# Editing a nanobody against a DUF559 domain-containing protein

The target was a DUF559 domain-containing protein from Alphaproteobacteria.

Target sequence: MDAKPRTRARAKALRQDMSLPEVLLWRELRGDRLEGLRFRRQHPFGLYVLDFYCDPVRLAVEVDGAMHYVEDRPERDAARDAFLVQAGIRTLRLPARVVLKDMATALDTILAVVREHSAGCSPLGELSPLRGD

Starting nanobody, the first template: ELQLVESGGGLVQAGGSLTVSCAASGFTFEYAPMGWSRQAPGKERELVAAIISDGTTYYADTVKGRFTISRDNAKNTLYLQMNSLKPEDTAMYYCAKLSLLRSRGATYWGQGTQVTVSG

Structure prediction before any mutation:
Amino acid sequence: MDAKPRTRARAKALRQDMSLPEVLLWRELRGDRLEGLRFRRQHPFGLYVLDFYCDPVRLAVEVDGAMHYVEDRPERDAARDAFLVQAGIRTLRLPARVVLKDMATALDTILAVVREHSAGCSPLGELSPLRGD
Amino acid sequence: ELQLVESGGGLVQAGGSLTVSCAASGFTFEYAPMGWSRQAPGKERELVAAIISDGTTYYADTVKGRFTISRDNAKNTLYLQMNSLKPEDTAMYYCAKLSLLRSRGATYWGQGTQVTVSG
Repeated sequence: MDAKPRTRARAKALRQDMSLPEVLLWRELRGDRLEGLRFRRQHPFGLYVLDFYCDPVRLAVEVDGAMHYVEDRPERDAARDAFLVQAGIRTLRLPARVVLKDMATALDTILAVVREHSAGCSPLGELSPLRGD
Repeated sequence: ELQLVESGGGLVQAGGSLTVSCAASGFTFEYAPMGWSRQAPGKERELVAAIISDGTTYYADTVKGRFTISRDNAKNTLYLQMNSLKPEDTAMYYCAKLSLLRSRGATYWGQGTQVTVSG
């Protein structure tokens, strides 16, 4: 879905003014560094700007506002979530504190979701999903 | 600083049930992929259950339908409920903080809790 011109302009501005946790996470994602996954930062989609987006697995990774350091990120809303779900995009929300203080866990969380999203693949090799938990 | 402490192991009759627990600290538990591994004498360590941040669970075929992994993020505690236990389930059970990173991460294990199934 093409983004409106205003949304594209807002995405460009956000790329110039990313929060600290977003900068740190982008350093790990850029250049396909996370297992070859191609992420875009501040990606315009419809009426929204996605923090980080990987199109091949249709995953948006959002850094939710920090309680302590960087709180300028707007809150997510239900309309945004519903729009992304209808477009087949899954959203993973990571608190800024996890990105700031426990990057290894943040990256492992992303990888686990990517592998689950890949059509029934187990993120852990020999294991398989149990439907219905 | 990172700590995984298992408990709840013991002796149980075949067909019985047992829950083992793992108290975790030193990382952001709610978001970490976690699992349970086991090792019987003379055998390789085997990952038998895992849970990821959205609550999705995974199991080895040998335990599917009998074991249930769960976690309580408020208590930073991981659980493995084991039902319909068999003598073949006898092993040391380890809590694990799983790394999916190839070169930068390491899986961390606790000291383990012994489960012995008689009968």

All structures and outcomes here were computed rather than measured, and real binding may differ.

## F27N

Binder F27, in CDR1, only grazed target D102. With F27N, predicted affinity worsened. The mutant could not be placed reliably, and so faint a contact hardly explained the loss. The ring may have supported the loop itself.

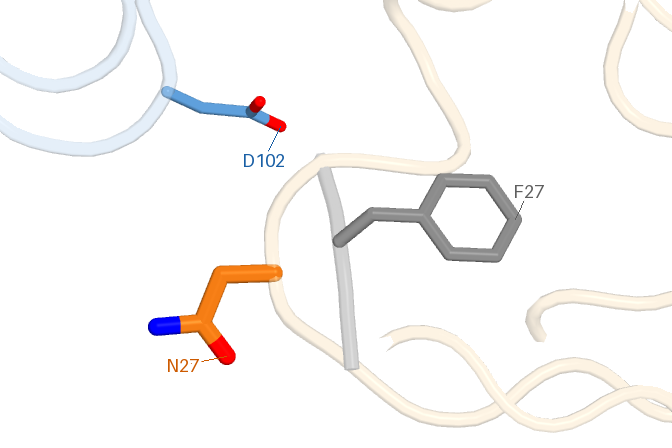
F27N near target D102, with the old side chain gray, the new one orange and the target blue. Only one of the repeated predictions is pictured each time, with dashes for its possible hydrogen bonds; only those that persist from model to model count as bonds in the text.

## A32L

Binder A32, also in CDR1, brushed target T105 and T109. Judged against the template, A32L greatly diminished modelled binding. No dependable pose emerged, perhaps because leucine needed more room than this target helix allowed.

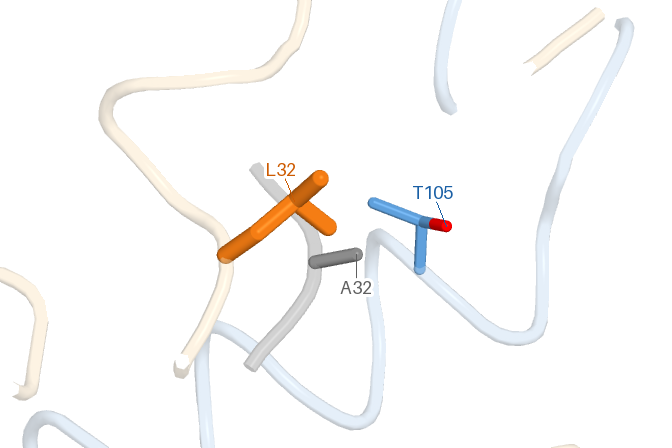
A32L with target T105.

## T56S

Binder T56, in CDR2, hydrogen-bonded to target E116. The T56S mutant's affinity was estimated to be close to the template's. Serine kept the bond, suggesting that the hydroxyl sufficed without threonine's methyl group. The edit was not carried forward.

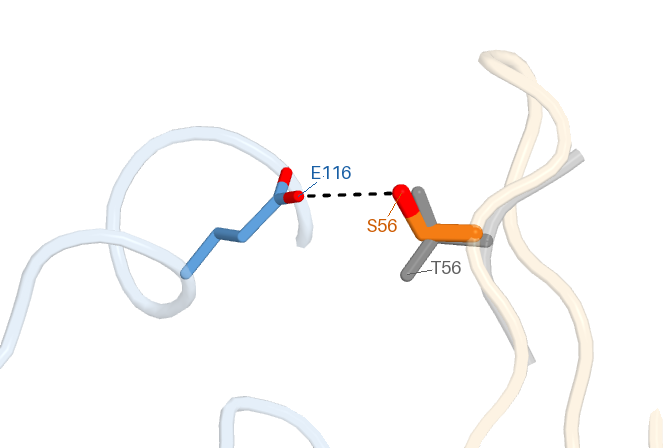
T56S with target E116.

## T57P and Y58Q

In the binder's CDR2, T57 had no lasting target contact, while Y58 rested against target S122 and P123. Taken together, T57P and Y58Q were predicted to tighten binding, and this mutant became the template.

P57 made no consistent contact either. Q58 kept the old packing, reached target L127 and hydrogen-bonded to the backbone of target L124 and G125. An amide suits exposed loop backbone, and proline may have stiffened CDR2, but this mutant could not separate their contributions.

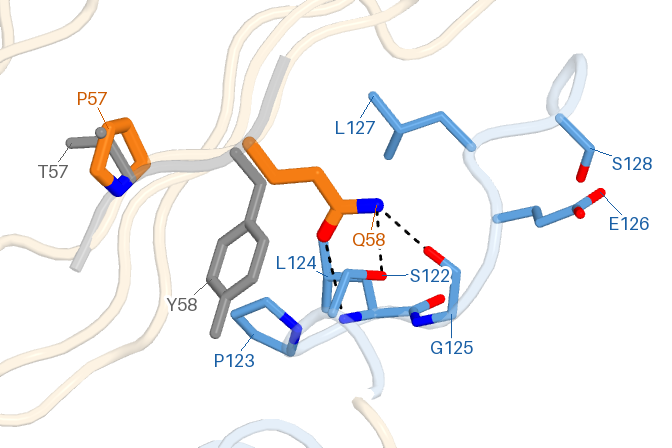
T57P and Y58Q with target residues S122 through S128.

## Q58Y and R104Q

Binder Q58 bonded to that target loop, and R104, in CDR3, formed a salt bridge with target E28. Q58Y with R104Q was expected to lower affinity sharply. The mutant had no trustworthy pose. Losing the amide, the positive charge or both could have been responsible.

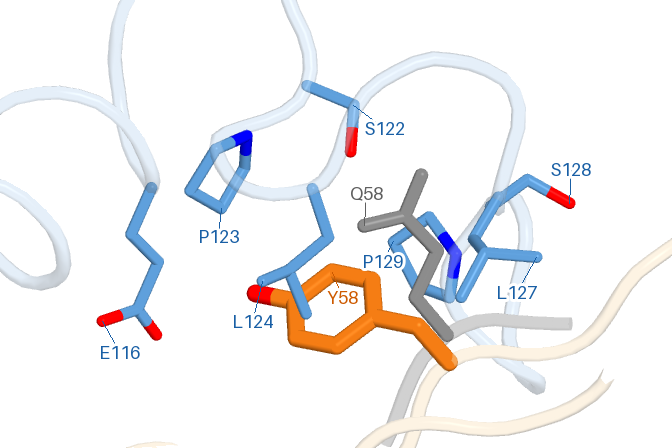
Q58Y with target residues including S122, P123, L124 and L127.

## T28W and P33R

In CDR1, binder T28 touched target V98 and hydrogen-bonded to target D102, while binder P33 lay against target D108. With T28W and P33R, computed affinity fell steeply.

The binder shifted. W28 lay against target R97, V98 and D102 without the hydrogen bonds, and R33 only skimmed target A112 and L124. Either bulky replacement might have disturbed a close fit.

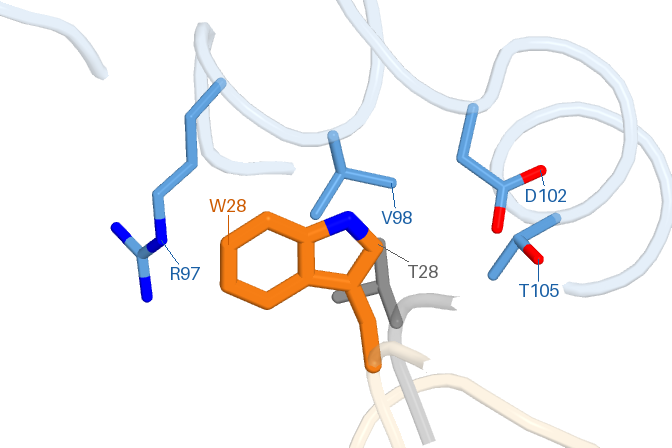
T28W with target R97, V98, D102 and T105.

## A32N and T56H

Binder A32 lightly touched target T105 and T109, and binder T56 leaned on and hydrogen-bonded to target E116. Compared with the template, A32N with T56H gave much weaker predicted binding. No reliable arrangement was found. Crowding at position 32 would fit the A32L result, though histidine could have contributed.

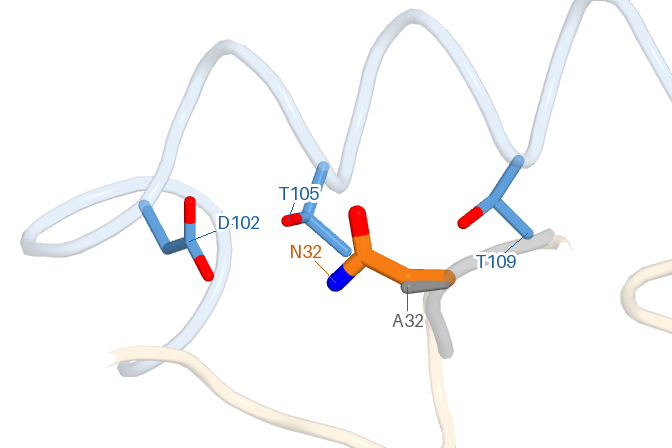
A32N laid onto the template's pose, with target D102, T105 and T109.

## Q58Y

Binder Q58 contacted target S122, P123 and L127 and bonded to the backbone between them. The Q58Y mutant's affinity was estimated to be far below the template's.

Its placement was uncertain, but this single edit showed that glutamine was strongly preferred beside binder P57. The backbone bonds probably mattered. Tyrosine may also have fitted less well beside proline than beside the original threonine.

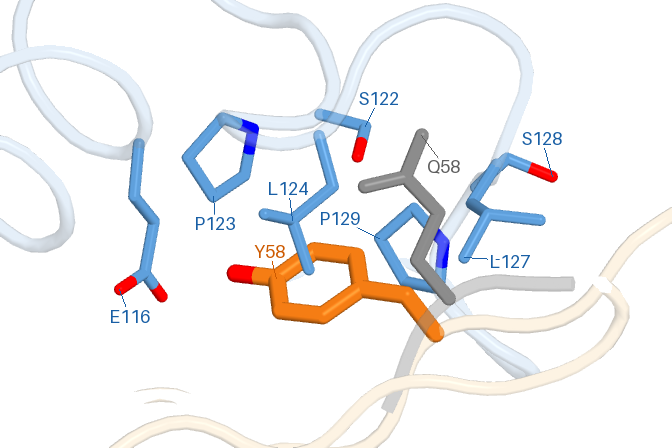
Q58Y with target residues including E116, S122, P123 and L127.

## Y31A and L98F

Binder Y31, in CDR1, covered target L94, P95 and V98 and made a backbone hydrogen bond to target T109. Binder L98, in CDR3, touched target L124. As a pair, Y31A and L98F were predicted to loosen binding greatly.

No convincing complex emerged. Stripping the ring from a hydrophobic patch was a plausible cause, as was added bulk at position 98.

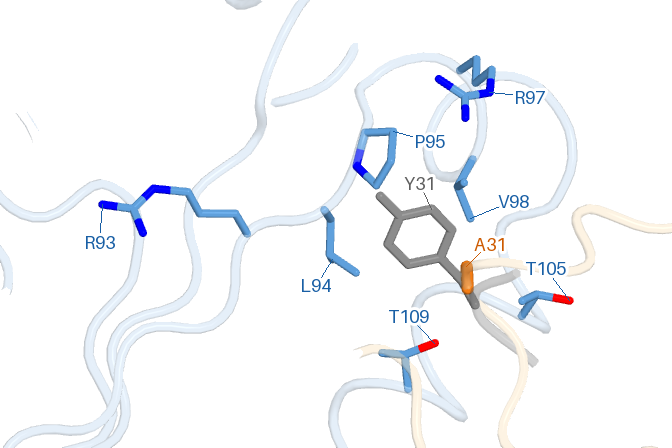
Y31A with target residues including L94, P95, V98 and T109.

## Y31F and Q58Y

Binder Y31 sat on the same hydrophobic patch, while binder Q58 bonded to target L124 and G125. Y31F with Q58Y was expected to lower affinity.

F31 preserved tyrosine's contacts. Y58 lay along target P123, L127, S128 and P129 without glutamine's hydrogen bonds, and binder Y59 and K64 gained bonds to target S128. Q58Y was the likelier cause, given its effect alone, and the new bonds may have softened the loss.

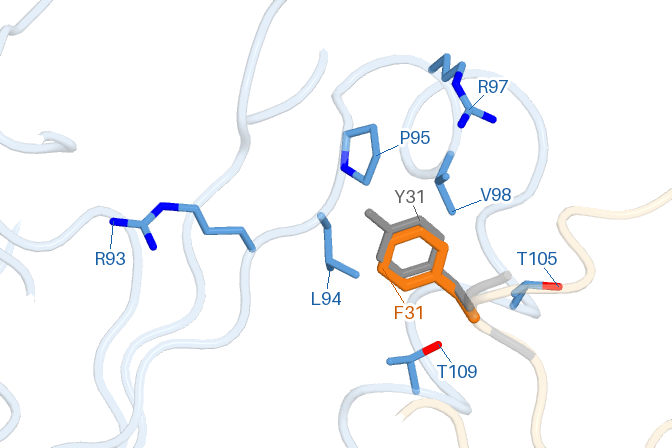
Y31F with target residues including L94, P95 and V98.

## L100Y

Binder L100, in CDR3, touched target L111, A112, R115 and L124, with backbone hydrogen bonds to target D108 and R115. With L100Y, predicted affinity improved, and the edit joined the template.

Y100 retained the D108 bond and the packing against target L111, A112 and R115. Binder S99 gained a hydrogen bond to target D108, and binder I52 reached target V113, while contacts with target P123 and L124 were lost. The broad ring may have seated the binder better along the helix.

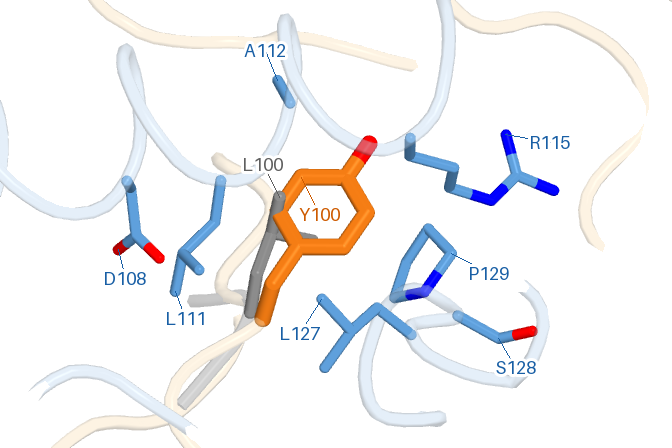
L100Y with target residues including D108, L111, A112 and R115.

## F27P

Binder F27 still had only glancing contact with target D102. Judged against the new template, F27P diminished modelled binding.

P27 made a backbone hydrogen bond to target R97, but binder T28 lost its backbone bond to target D102. As with F27N, removing the ring may have altered the shape of CDR1.

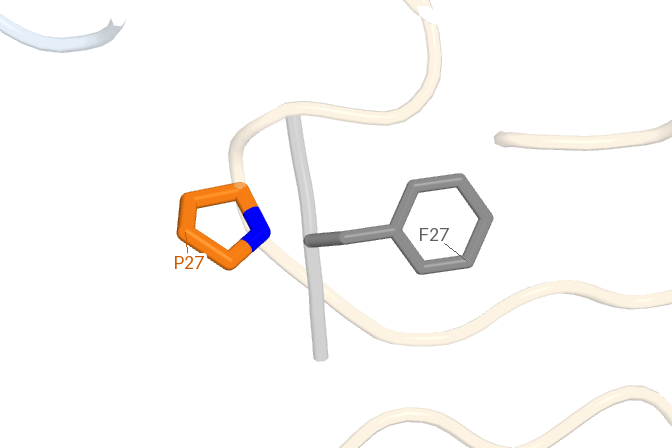
F27P, with the template laid onto the mutant's pose.

## L101M

Binder L101, in CDR3, nestled against target L107, D108 and L111. The L101M mutant's affinity was estimated to be higher than the template's, and the edit was carried forward.

M101 kept both target leucines and also reached target L34. Methionine's longer, flexible chain probably spanned this hydrophobic patch better than branched leucine did.

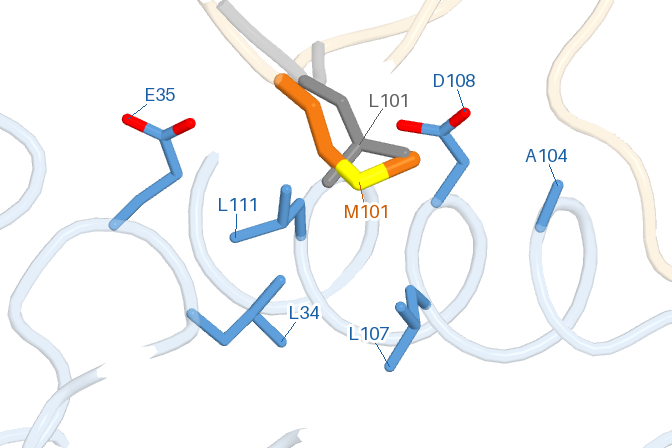
L101M with target residues including L34, L107 and L111.

## T107D

Binder T107, late in CDR3, touched target G132. Taken alone, T107D was predicted to leave binding about as tight as the template's, and it was not kept.

D107 had no persistent target contact. The original contact may have mattered little, or gains elsewhere, such as a backbone bond from binder M101 to target D108, may have compensated.

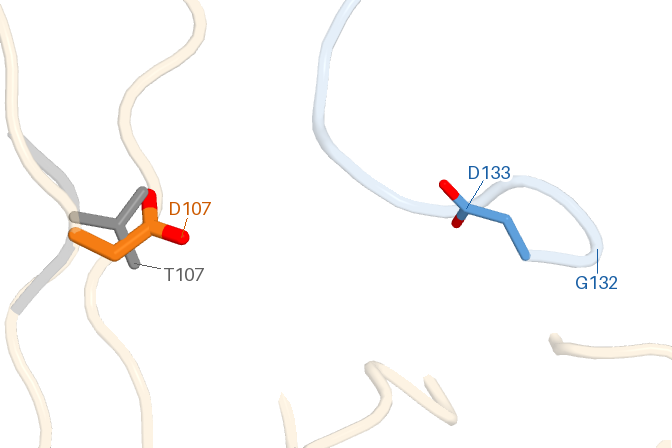
T107D with target G132 and D133.

## A32D

Binder A32 remained just within reach of target T105 and T109. A32D was expected to lower affinity greatly, and the mutant could not be positioned with confidence. Repulsion from target D108 was possible, but limited space better fitted all the replacements tried here, whether hydrophobic, polar or charged.

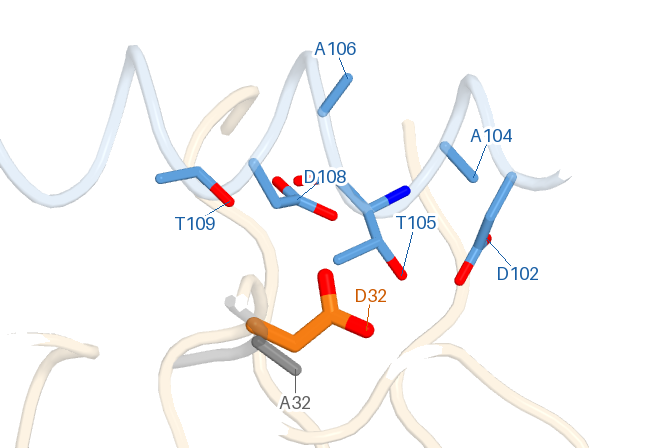
A32D laid onto the template's pose, with target residues including T105, D108 and T109.

## The resulting design and the target's preferences

The best design carried T57P, Y58Q, L100Y and L101M. Its predicted binding was far better than the starting nanobody's, and its interface was modelled with confidence.

Final sequence: ELQLVESGGGLVQAGGSLTVSCAASGFTFEYAPMGWSRQAPGKERELVAAIISDGTPQYADTVKGRFTISRDNAKNTLYLQMNSLKPEDTAMYYCAKLSYMRSRGATYWGQGTQVTVSG

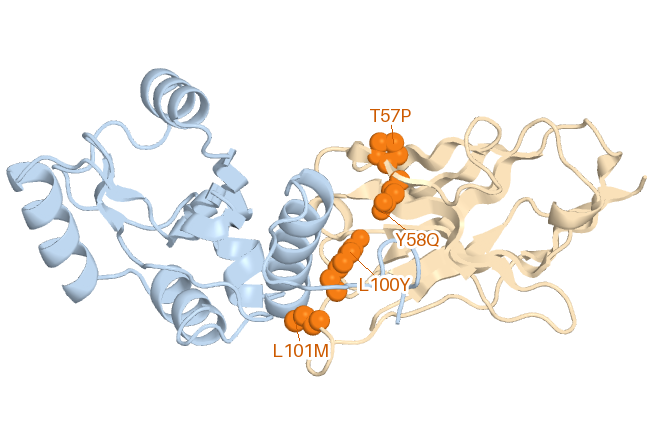
The final complex, with the target pale blue, the binder pale orange and the changed side chains as orange spheres.

The predictions favored a binder that covered the target helix from T105 to E116 and the hydrophobic patches beside it. In CDR3, that meant an aromatic Y100 against target L111, A112 and R115, and a flexible, hydrophobic M101 reaching target L34. In CDR2, they favored glutamine over tyrosine at position 58 alongside P57. In the final complex, however, Q58 rested against target E116, so its earlier loop bonds may not fully explain its value.

The favored binder also kept a small, polar T28 bonding to target D102, a ring at position 31 over target L94, P95 and V98, a compact P33, and a positive R104 opposite target E28. These were edited only in pairs, so their individual importance remained uncertain.

Binder position 56 tolerated serine, and position 107 tolerated aspartate. The predictions argued against replacing binder F27 or enlarging binder A32, even though both scarcely met the target.